Biochemist: An asparagine stands out in a loop of our target, an ArsR family transcriptional regulator from an unclassified Parcubacteria group organism, and an antibody Fv sits against it.

The target sequence is MNRTTIDVKKVRRYLSAIAQPVRLDILLMLKGGELCVCDIYSALNISQNLTSHHLSVLTELGLLTSRKVGVKMLYSRDEKVLRACQTALSTLMTKDNSAVHMTTKKKCSISC

The starting Fv is VH: EVQLQESGPSLVKPSQTLSLTCSVTGDIINLPFISWIRKFPGNKLEYMGYILEDGRPQYHPSLKSRISITRDTSKNQYYLQLNSVTTEDTATYYCASNNGIVWGAGTTVTVSS VL: DIVLTQSPATLSVTPGDSVSLSCRASQSVGGLLHWYQQKSHESPRLLIKYGKYLDSGIPSRFSGSGSGTDFTLSINSVETEDFGMYFCQQTLNGVFTFGGGTKLEIK

Folding the sequences together gives this model.
Amino acid sequence: MNRTTIDVKKVRRYLSAIAQPVRLDILLMLKGGELCVCDIYSALNISQNLTSHHLSVLTELGLLTSRKVGVKMLYSRDEKVLRACQTALSTLMTKDNSAVHMTTKKKCSISC
Amino acid sequence: EVQLQESGPSLVKPSQTLSLTCSVTGDIINLPFISWIRKFPGNKLEYMGYILEDGRPQYHPSLKSRISITRDTSKNQYYLQLNSVTTEDTATYYCASNNGIVWGAGTTVTVSS
Amino acid sequence: DIVLTQSPATLSVTPGDSVSLSCRASQSVGGLLHWYQQKSHESPRLLIKYGKYLDSGIPSRFSGSGSGTDFTLSINSVETEDFGMYFCQQTLNGVFTFGGGTKLEIK
């Protein structure tokens, strides 16, 4: 039971998005529940246009979801997508059991 | 690194306007908001308001008609005005950035006859 | 306004003790609560953001927990440089408020 299948391109896109400091902060503040864009904007201390940009990037990747309540837009984390990303990253970071050690298919012939 | 420094009078008479300046130096990229906070005798903190990068202020409702926060981007200076002061406005006044990540040293203002 | 109530008002301890400071909000602030330290003659310093995440450079003996209305700052094995004032702050709805503070002092 040594096989793992991950979508490396998708994991890389998620990690790149999360590594950006503002987007990481958005994910952290939303751990406490959903927030309207006004609360996110005022807590980030950056321009409203830049806030909207970061929210759009996260939403387009599926890491956030949004819903409209009256005139307000509410954002929350998509925990299924985040768990899938966590699982894929854990698989990537874990050594395969029973992995074939390449020793003799014609060993590394270059002296290092 | 960013540094913030408050300046202004240390003594203001009741009914006058308190005017303070926050001077910002260093790497100011990504500092669109400057906030004003004050600490009363007895160690109570009050968030007074902030000014957005586009120049729009947001004020605490309790200070609504008395407060003005403005800026001069060419000098990297931010200004606090508090009208019609009373002895209850005696406090140490701070400017701060990034929701309090970087604070100025503070300036103590006494309102007294 | 959202009122933040900190308790106790004063906490006297010996270095090496472990302590917990309480902050209770009059209504839910979700995770939008932050902790500051202010030592004598210094400006406040951010310790913990969003209830539980240490700011850069803050020692790991500090930790935060809670969400909604009840928040706790814990200091495991207090050191002499830890004495001073501790404030919680909420940042919901653009109208920010502070708690009344807890003074941590040497016994």

How does it sit?

Structural biologist: All structures and outcomes here are computed, and none comes from an assay. The heavy chain covers the loop around that residue, Asn45, while the light chain meets the helix bearing Asp25, Leu28 and Met29. H: and L: mark the antibody chains, each numbered sequentially, and unprefixed residues are the target's. We compare each mutant with the baseline, the best design so far.

Biochemist: What does H:F33A, in CDR-H1, do?

Structural biologist: It is predicted to boost binding greatly and becomes the baseline. H:Phe33 lies against Tyr41, Asn45 and Ile46, with a backbone hydrogen bond to Asn45. Alanine keeps only the packing on Asn45, but H:Tyr50 now reaches that residue, and H:Leu52 reaches both Asn45 and Ile46. Removing the ring probably lets the target loop settle against CDR-H2.

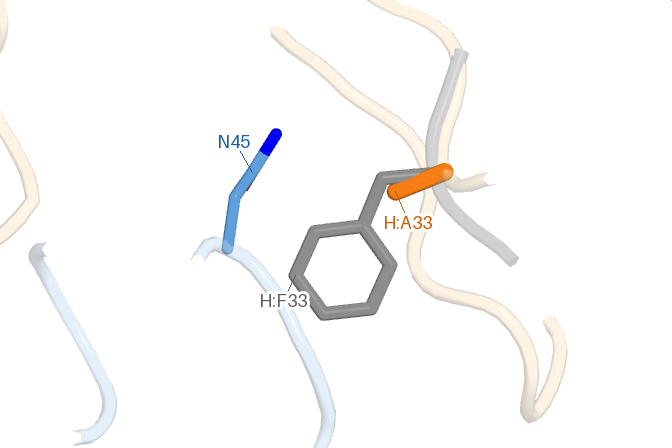
H:F33A beside Asn45, with the old binder laid onto the new pose, the old side chain gray, the new one orange and the target blue. Throughout, dashed lines are the polar contacts of just the one model drawn; the discussion ignores those that don't recur across predictions.

Biochemist: And H:L52N/L:F96H, in CDR-H2 and CDR-L3?

Structural biologist: The calculation favors the pair, so both carry forward. H:Asn52 keeps the leucine's contact with Ile46 but leaves Asn45. Where L:Phe96 only rests against Asn45, histidine hydrogen-bonds to it and to the Ser42 backbone. H:Tyr47 also gains a bond to Asn45. Polar partners plausibly suit that amide, though neither swap can be credited alone.

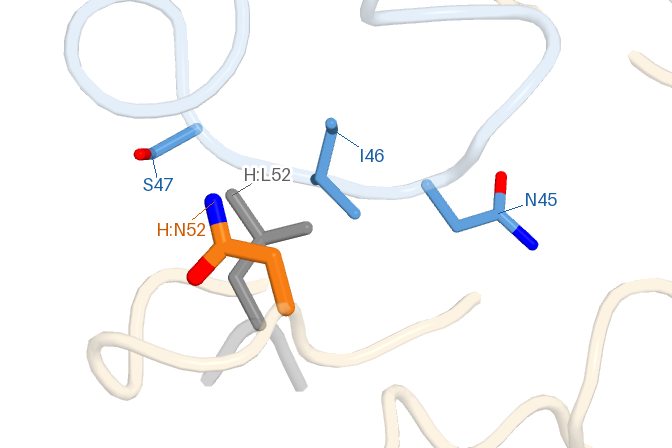
H:L52N with Asn45, Ile46 and Ser47.

Biochemist: How about H:E53S/L:T91W, in those same loops?

Structural biologist: This mutant is predicted to diminish binding. H:Glu53 lies along Ile46, Ser47 and Leu50, hydrogen-bonding to both the side chain and backbone of Ser47. Serine retains only Ser47, with the backbone bond. L:Trp91 keeps the threonine's contact with Ala43 and adds a bond to the Asp39 backbone, but the pose shifts, and Asn45 loses its bonds to H:Ser35 and H:Tyr47. Either swap could be responsible.

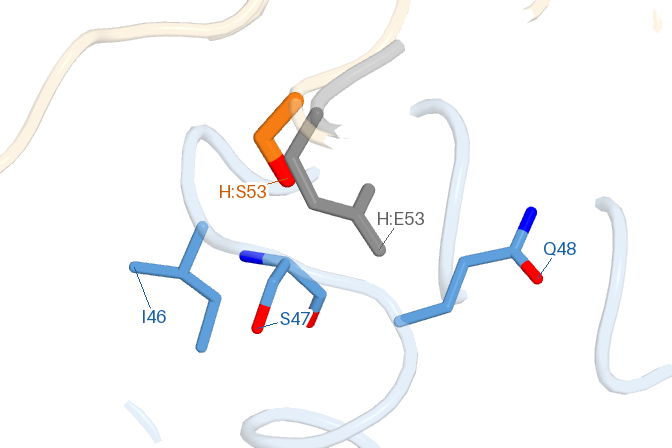
H:E53S with Ile46, Ser47 and Gln48, the old binder laid onto the new pose.

Biochemist: What happens with H:Y50W, in CDR-H2?

Structural biologist: Predicted binding is essentially unchanged, and we keep the tyrosine. Tryptophan rests on Asn45 just as tyrosine does, suggesting that either ring gives the amide a suitable flat surface. Contacts of H:Glu53 with Ile46 and H:Asn99 with Leu44 drop away at no evident cost.

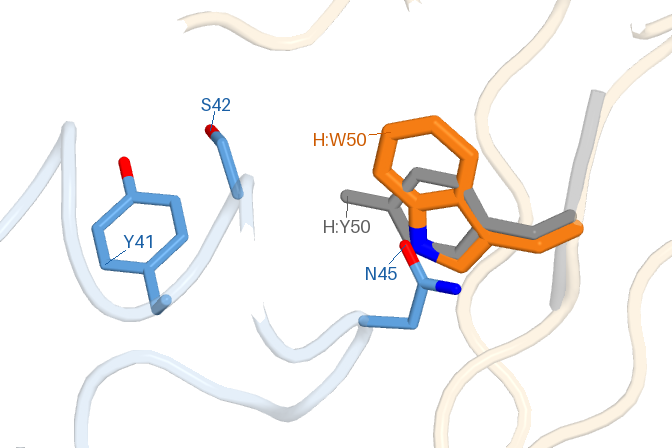
H:Y50W with Tyr41, Ser42 and Asn45.

Biochemist: And H:Y50Q?

Structural biologist: Glutamine is disfavored by the calculation. It still lies against Asn45 and even adds a hydrogen bond to it, but H:Tyr47 loses its own. A few new contacts elsewhere do not compensate. A flexible side chain may support Asn45 less well than a rigid ring.

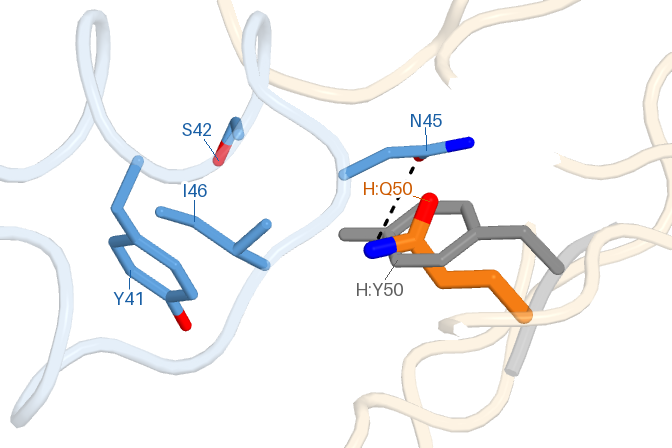
H:Y50Q with Tyr41, Ser42, Asn45 and Ile46.

Biochemist: What about H:Y50M?

Structural biologist: The prediction is for diminished binding. Methionine preserves the contact with Asn45, and L:Leu32 picks up Ala43, yet the bond from H:Tyr47 to Asn45 again disappears. Hydrophobicity alone seems not to replace the ring.

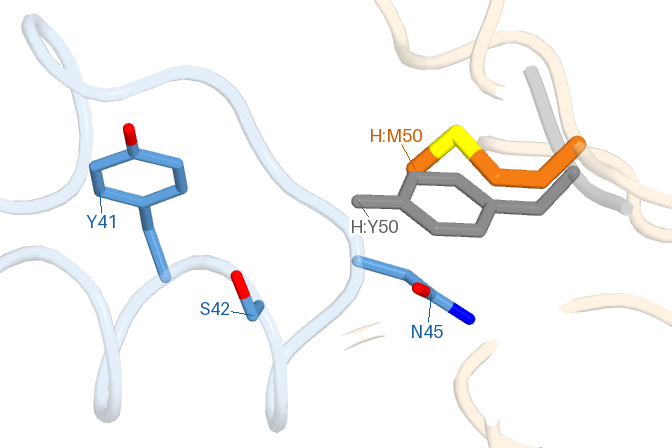
H:Y50M with Tyr41, Ser42 and Asn45.

Biochemist: How does H:N99D, in CDR-H3, fare?

Structural biologist: The calculation is about indifferent, so the baseline stands. H:Asn99 touches Leu44, whereas aspartate has no steady partner on the target. H:Glu53 also leaves Ile46, and L:Leu92 leaves Asp39. These contacts apparently contribute little.

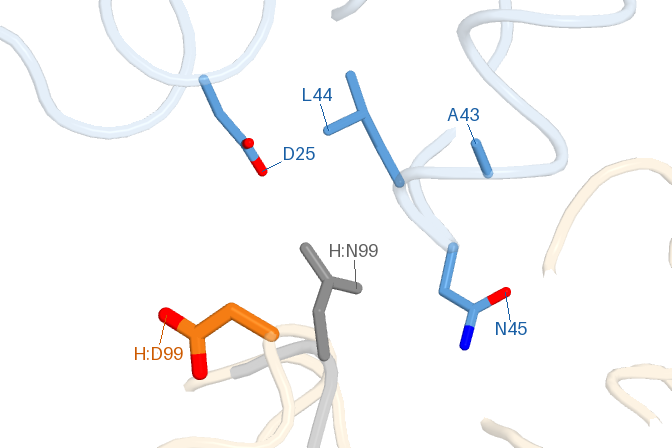
H:N99D with Asp25, Ala43, Leu44 and Asn45.

Biochemist: What of H:E53K/L:L32Y, which pairs CDR-H2 with CDR-L1?

Structural biologist: It is strongly disfavored by the calculation. In the baseline, H:Glu53 holds Ser47 while L:Leu32 sits against the hydrophobic Met29 and Leu35. The mutant cannot be placed reliably on the target, so there are no new contacts to read. Lysine cannot accept the glutamate's hydrogen bonds, and tyrosine may crowd the leucine's site, but the two effects cannot be separated.

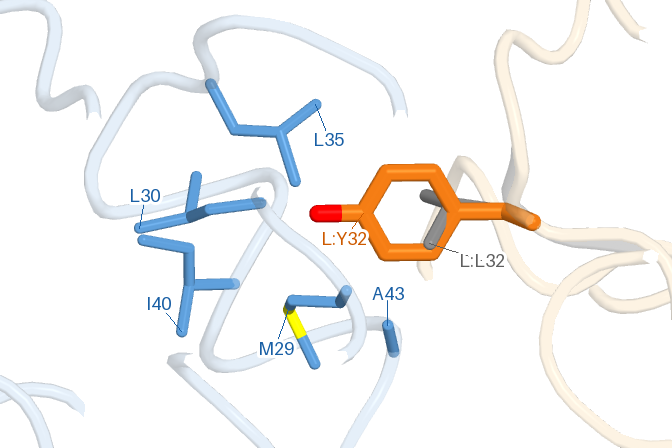
L:L32Y with Met29, Leu30, Leu35, Ile40 and Ala43, the mutant laid onto the earlier design's pose.

Biochemist: What does L:Y50S do in CDR-L2?

Structural biologist: It is predicted to diminish binding sharply. L:Tyr50 spreads across Asp25, Leu28 and Met29 and hydrogen-bonds to Asp25, while serine only grazes Leu28. It too has a hydroxyl, but is presumably too short to reach the aspartate or cover the hydrophobic helix surface.

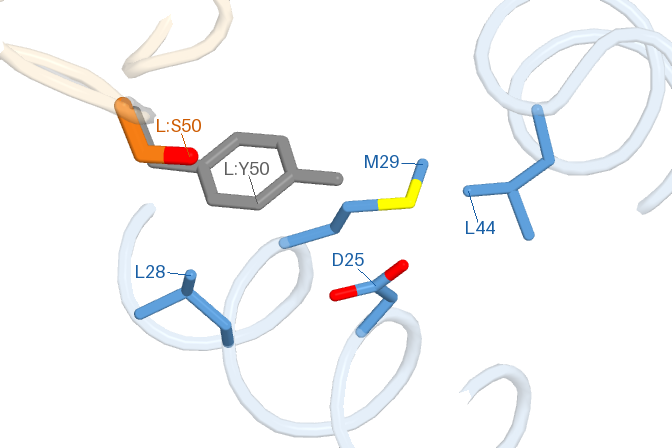
L:Y50S with Asp25, Leu28, Met29 and Leu44.

Biochemist: Back on the heavy chain, what about H:Y50L?

Structural biologist: The calculation disfavors it heavily. Leucine still touches Asn45, but both H:Ser35 and H:Tyr47 lose their bonds to that residue, despite new bonds from H:Gln58 to Tyr41 and from H:Asn99 to the Leu44 backbone. A branched side chain may seat Asn45 poorly where a flat ring seats it well.

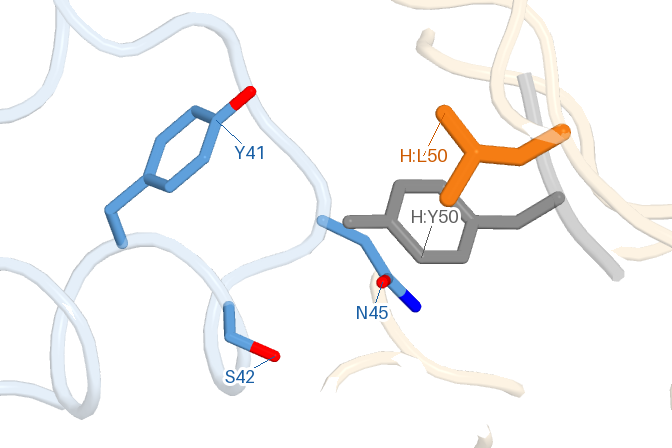
H:Y50L with Tyr41, Ser42 and Asn45.

Biochemist: And H:E53R on its own?

Structural biologist: A large drop in binding is predicted. Arginine makes no lasting contact, giving up Ile46, Leu50 and both bonds to Ser47, and only H:Asn99 gains a bond, to the Leu44 backbone. This single swap shows that the position matters. A carboxylate can accept hydrogen bonds from a serine's hydroxyl and backbone NH, which arginine, a donor, cannot.

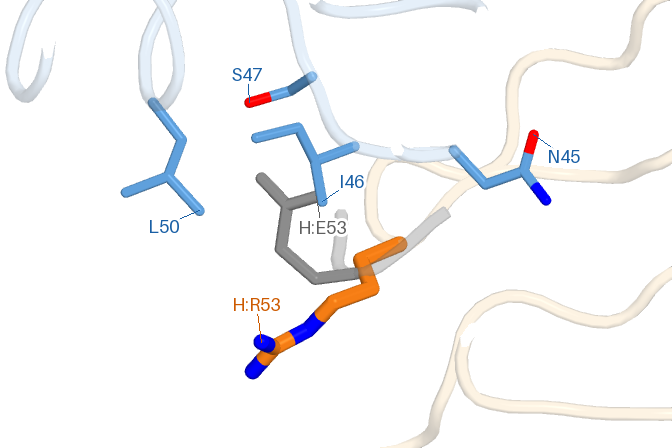
H:E53R with Asn45, Ile46, Ser47 and Leu50.

Biochemist: How does H:N99K come out?

Structural biologist: It is favored by the calculation and becomes the baseline. Lysine gives up the asparagine's contact with Leu44 and finds no steady partner. Next door, H:Asn98 gains a hydrogen bond to the Leu44 backbone, while H:Ser35 loses its bond to Asn45. Aspartate also leaves Leu44, without benefit, so letting go is not enough. The effect may be indirect, and the contacts do not fully explain it.

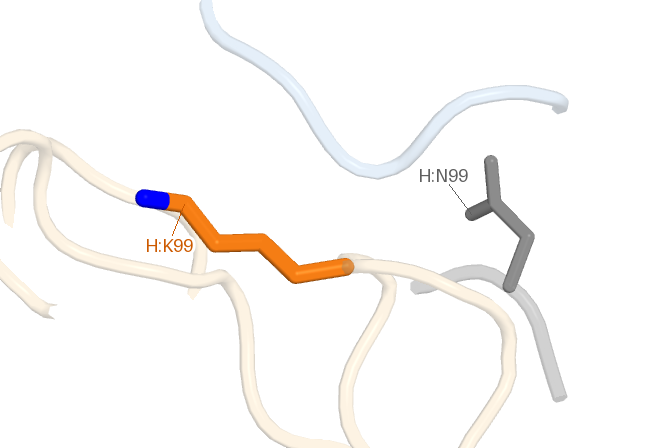
H:N99K with the old binder laid onto the new pose and no target residue close enough to draw.

Biochemist: What about H:Y50R/L:H96R?

Structural biologist: Together they are predicted to diminish binding. H:Arg50 trades the ring's packing on Asn45 for hydrogen bonds to Asn45 and the Leu44 backbone. L:Arg96 keeps the histidine's bond to the Ser42 backbone and adds one to Asn45. Meanwhile H:Ala33 leaves Asn45, and H:Asn98 moves its bond from the backbone of Leu44 to that of Asn45. The result fits a preference for a ring at H:50, but L:Arg96 may share the blame.

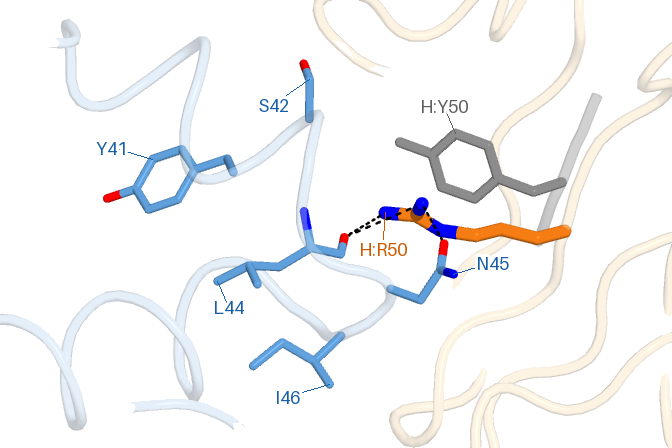
H:Y50R with Tyr41, Ser42, Leu44, Asn45 and Ile46.

Biochemist: And L:Y53T, in CDR-L2?

Structural biologist: Predicted binding hardly moves, so the baseline stays. L:Tyr53 lies against Leu28 and Lys31, and threonine merely brushes Leu28. This ring seems much more dispensable than nearby L:Tyr50.

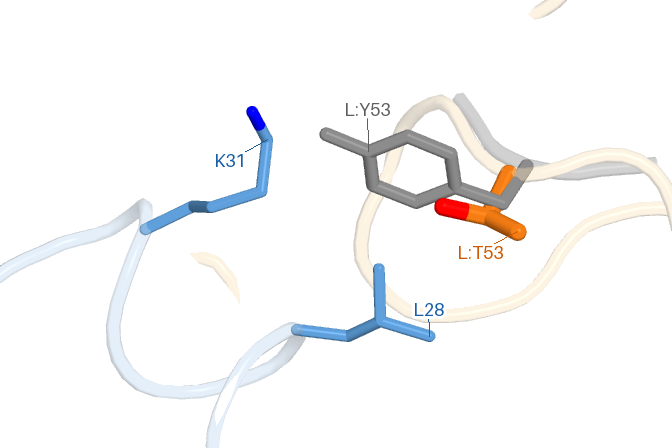
L:Y53T with Leu28 and Lys31.

Biochemist: What does L:G30N do in CDR-L1?

Structural biologist: The calculation neither favors nor disfavors it, and the glycine stays. L:Gly30 only skims Gly32, whereas asparagine reaches Leu35. A polar amide probably gains little from lying against a leucine.

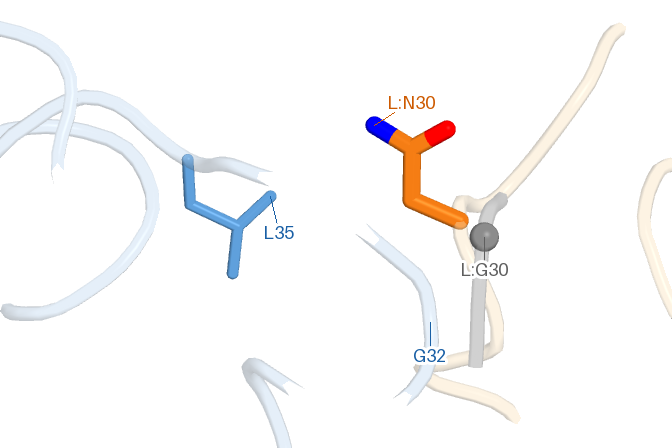
L:G30N with Gly32 and Leu35.

Biochemist: How about L:Y53V?

Structural biologist: It comes out about level with the baseline in the calculation and is not kept. Valine holds the tyrosine's contact with Leu28 and loses Lys31. Together with threonine, it suggests that covering Lys31 adds little.

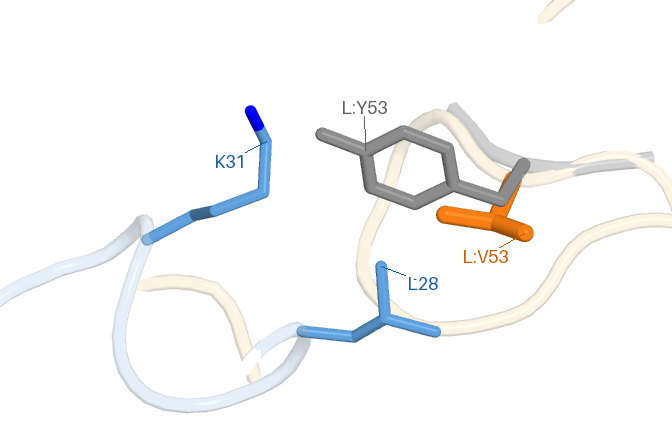
L:Y53V with Leu28 and Lys31.

Biochemist: And L:Y50I?

Structural biologist: Isoleucine is predicted to diminish binding, though less than serine. It still covers Leu28 and Met29 but loses both the packing and the hydrogen bond at Asp25. Its intermediate standing suggests that tyrosine does two jobs, covering the hydrophobic patch and engaging the aspartate.

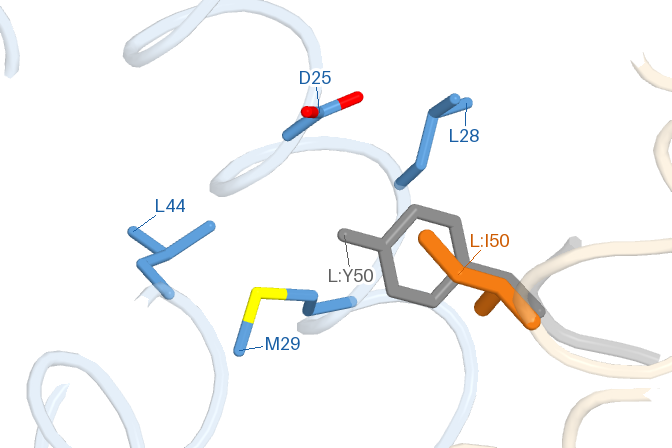
L:Y50I with Asp25, Leu28, Met29 and Leu44.

Biochemist: Which design comes out best overall?

Structural biologist: The one carrying H:F33A/H:L52N/H:N99K/L:F96H. It is strongly favored over the start by the calculation, although its modelled interface is only moderately certain.

Its sequence is VH: EVQLQESGPSLVKPSQTLSLTCSVTGDIINLPAISWIRKFPGNKLEYMGYINEDGRPQYHPSLKSRISITRDTSKNQYYLQLNSVTTEDTATYYCASNKGIVWGAGTTVTVSS VL: DIVLTQSPATLSVTPGDSVSLSCRASQSVGGLLHWYQQKSHESPRLLIKYGKYLDSGIPSRFSGSGSGTDFTLSINSVETEDFGMYFCQQTLNGVHTFGGGTKLEIK

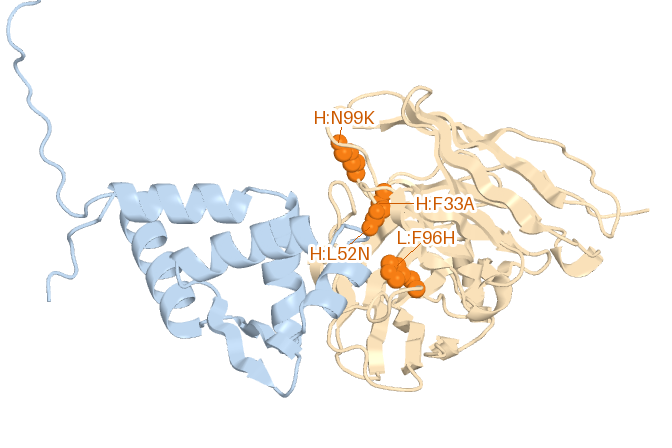
The whole final complex, with the target pale blue, the binder pale orange and the side chains that differ from the start as orange spheres.

Biochemist: So what does this target want from a binder?

Structural biologist: The predictions favor a grip on two patches. At the Asn45 loop, they favor a small residue at H:33, an aromatic ring at H:50 and glutamate at H:53 to bond with Ser47. H:Asn52 against Ile46 and L:His96 at the Ser42 backbone are favored as a pair, and lysine is preferred at H:99 without steadily touching the target. On the helix, they favor tyrosine at L:50, spanning Asp25, Leu28 and Met29. The salt bridge from L:Lys49 to Asp25 and the packing of L:Leu32 on Met29 persist, though neither position is varied alone. L:53 and L:30 tolerate the swaps tried.

The predictions argue against phenylalanine at H:33, non-aromatic residues at H:50, a positive charge at H:53 and smaller side chains at L:50. Extra hydrogen bonds to Asn45 do not appear to make up for losing the ring beside it.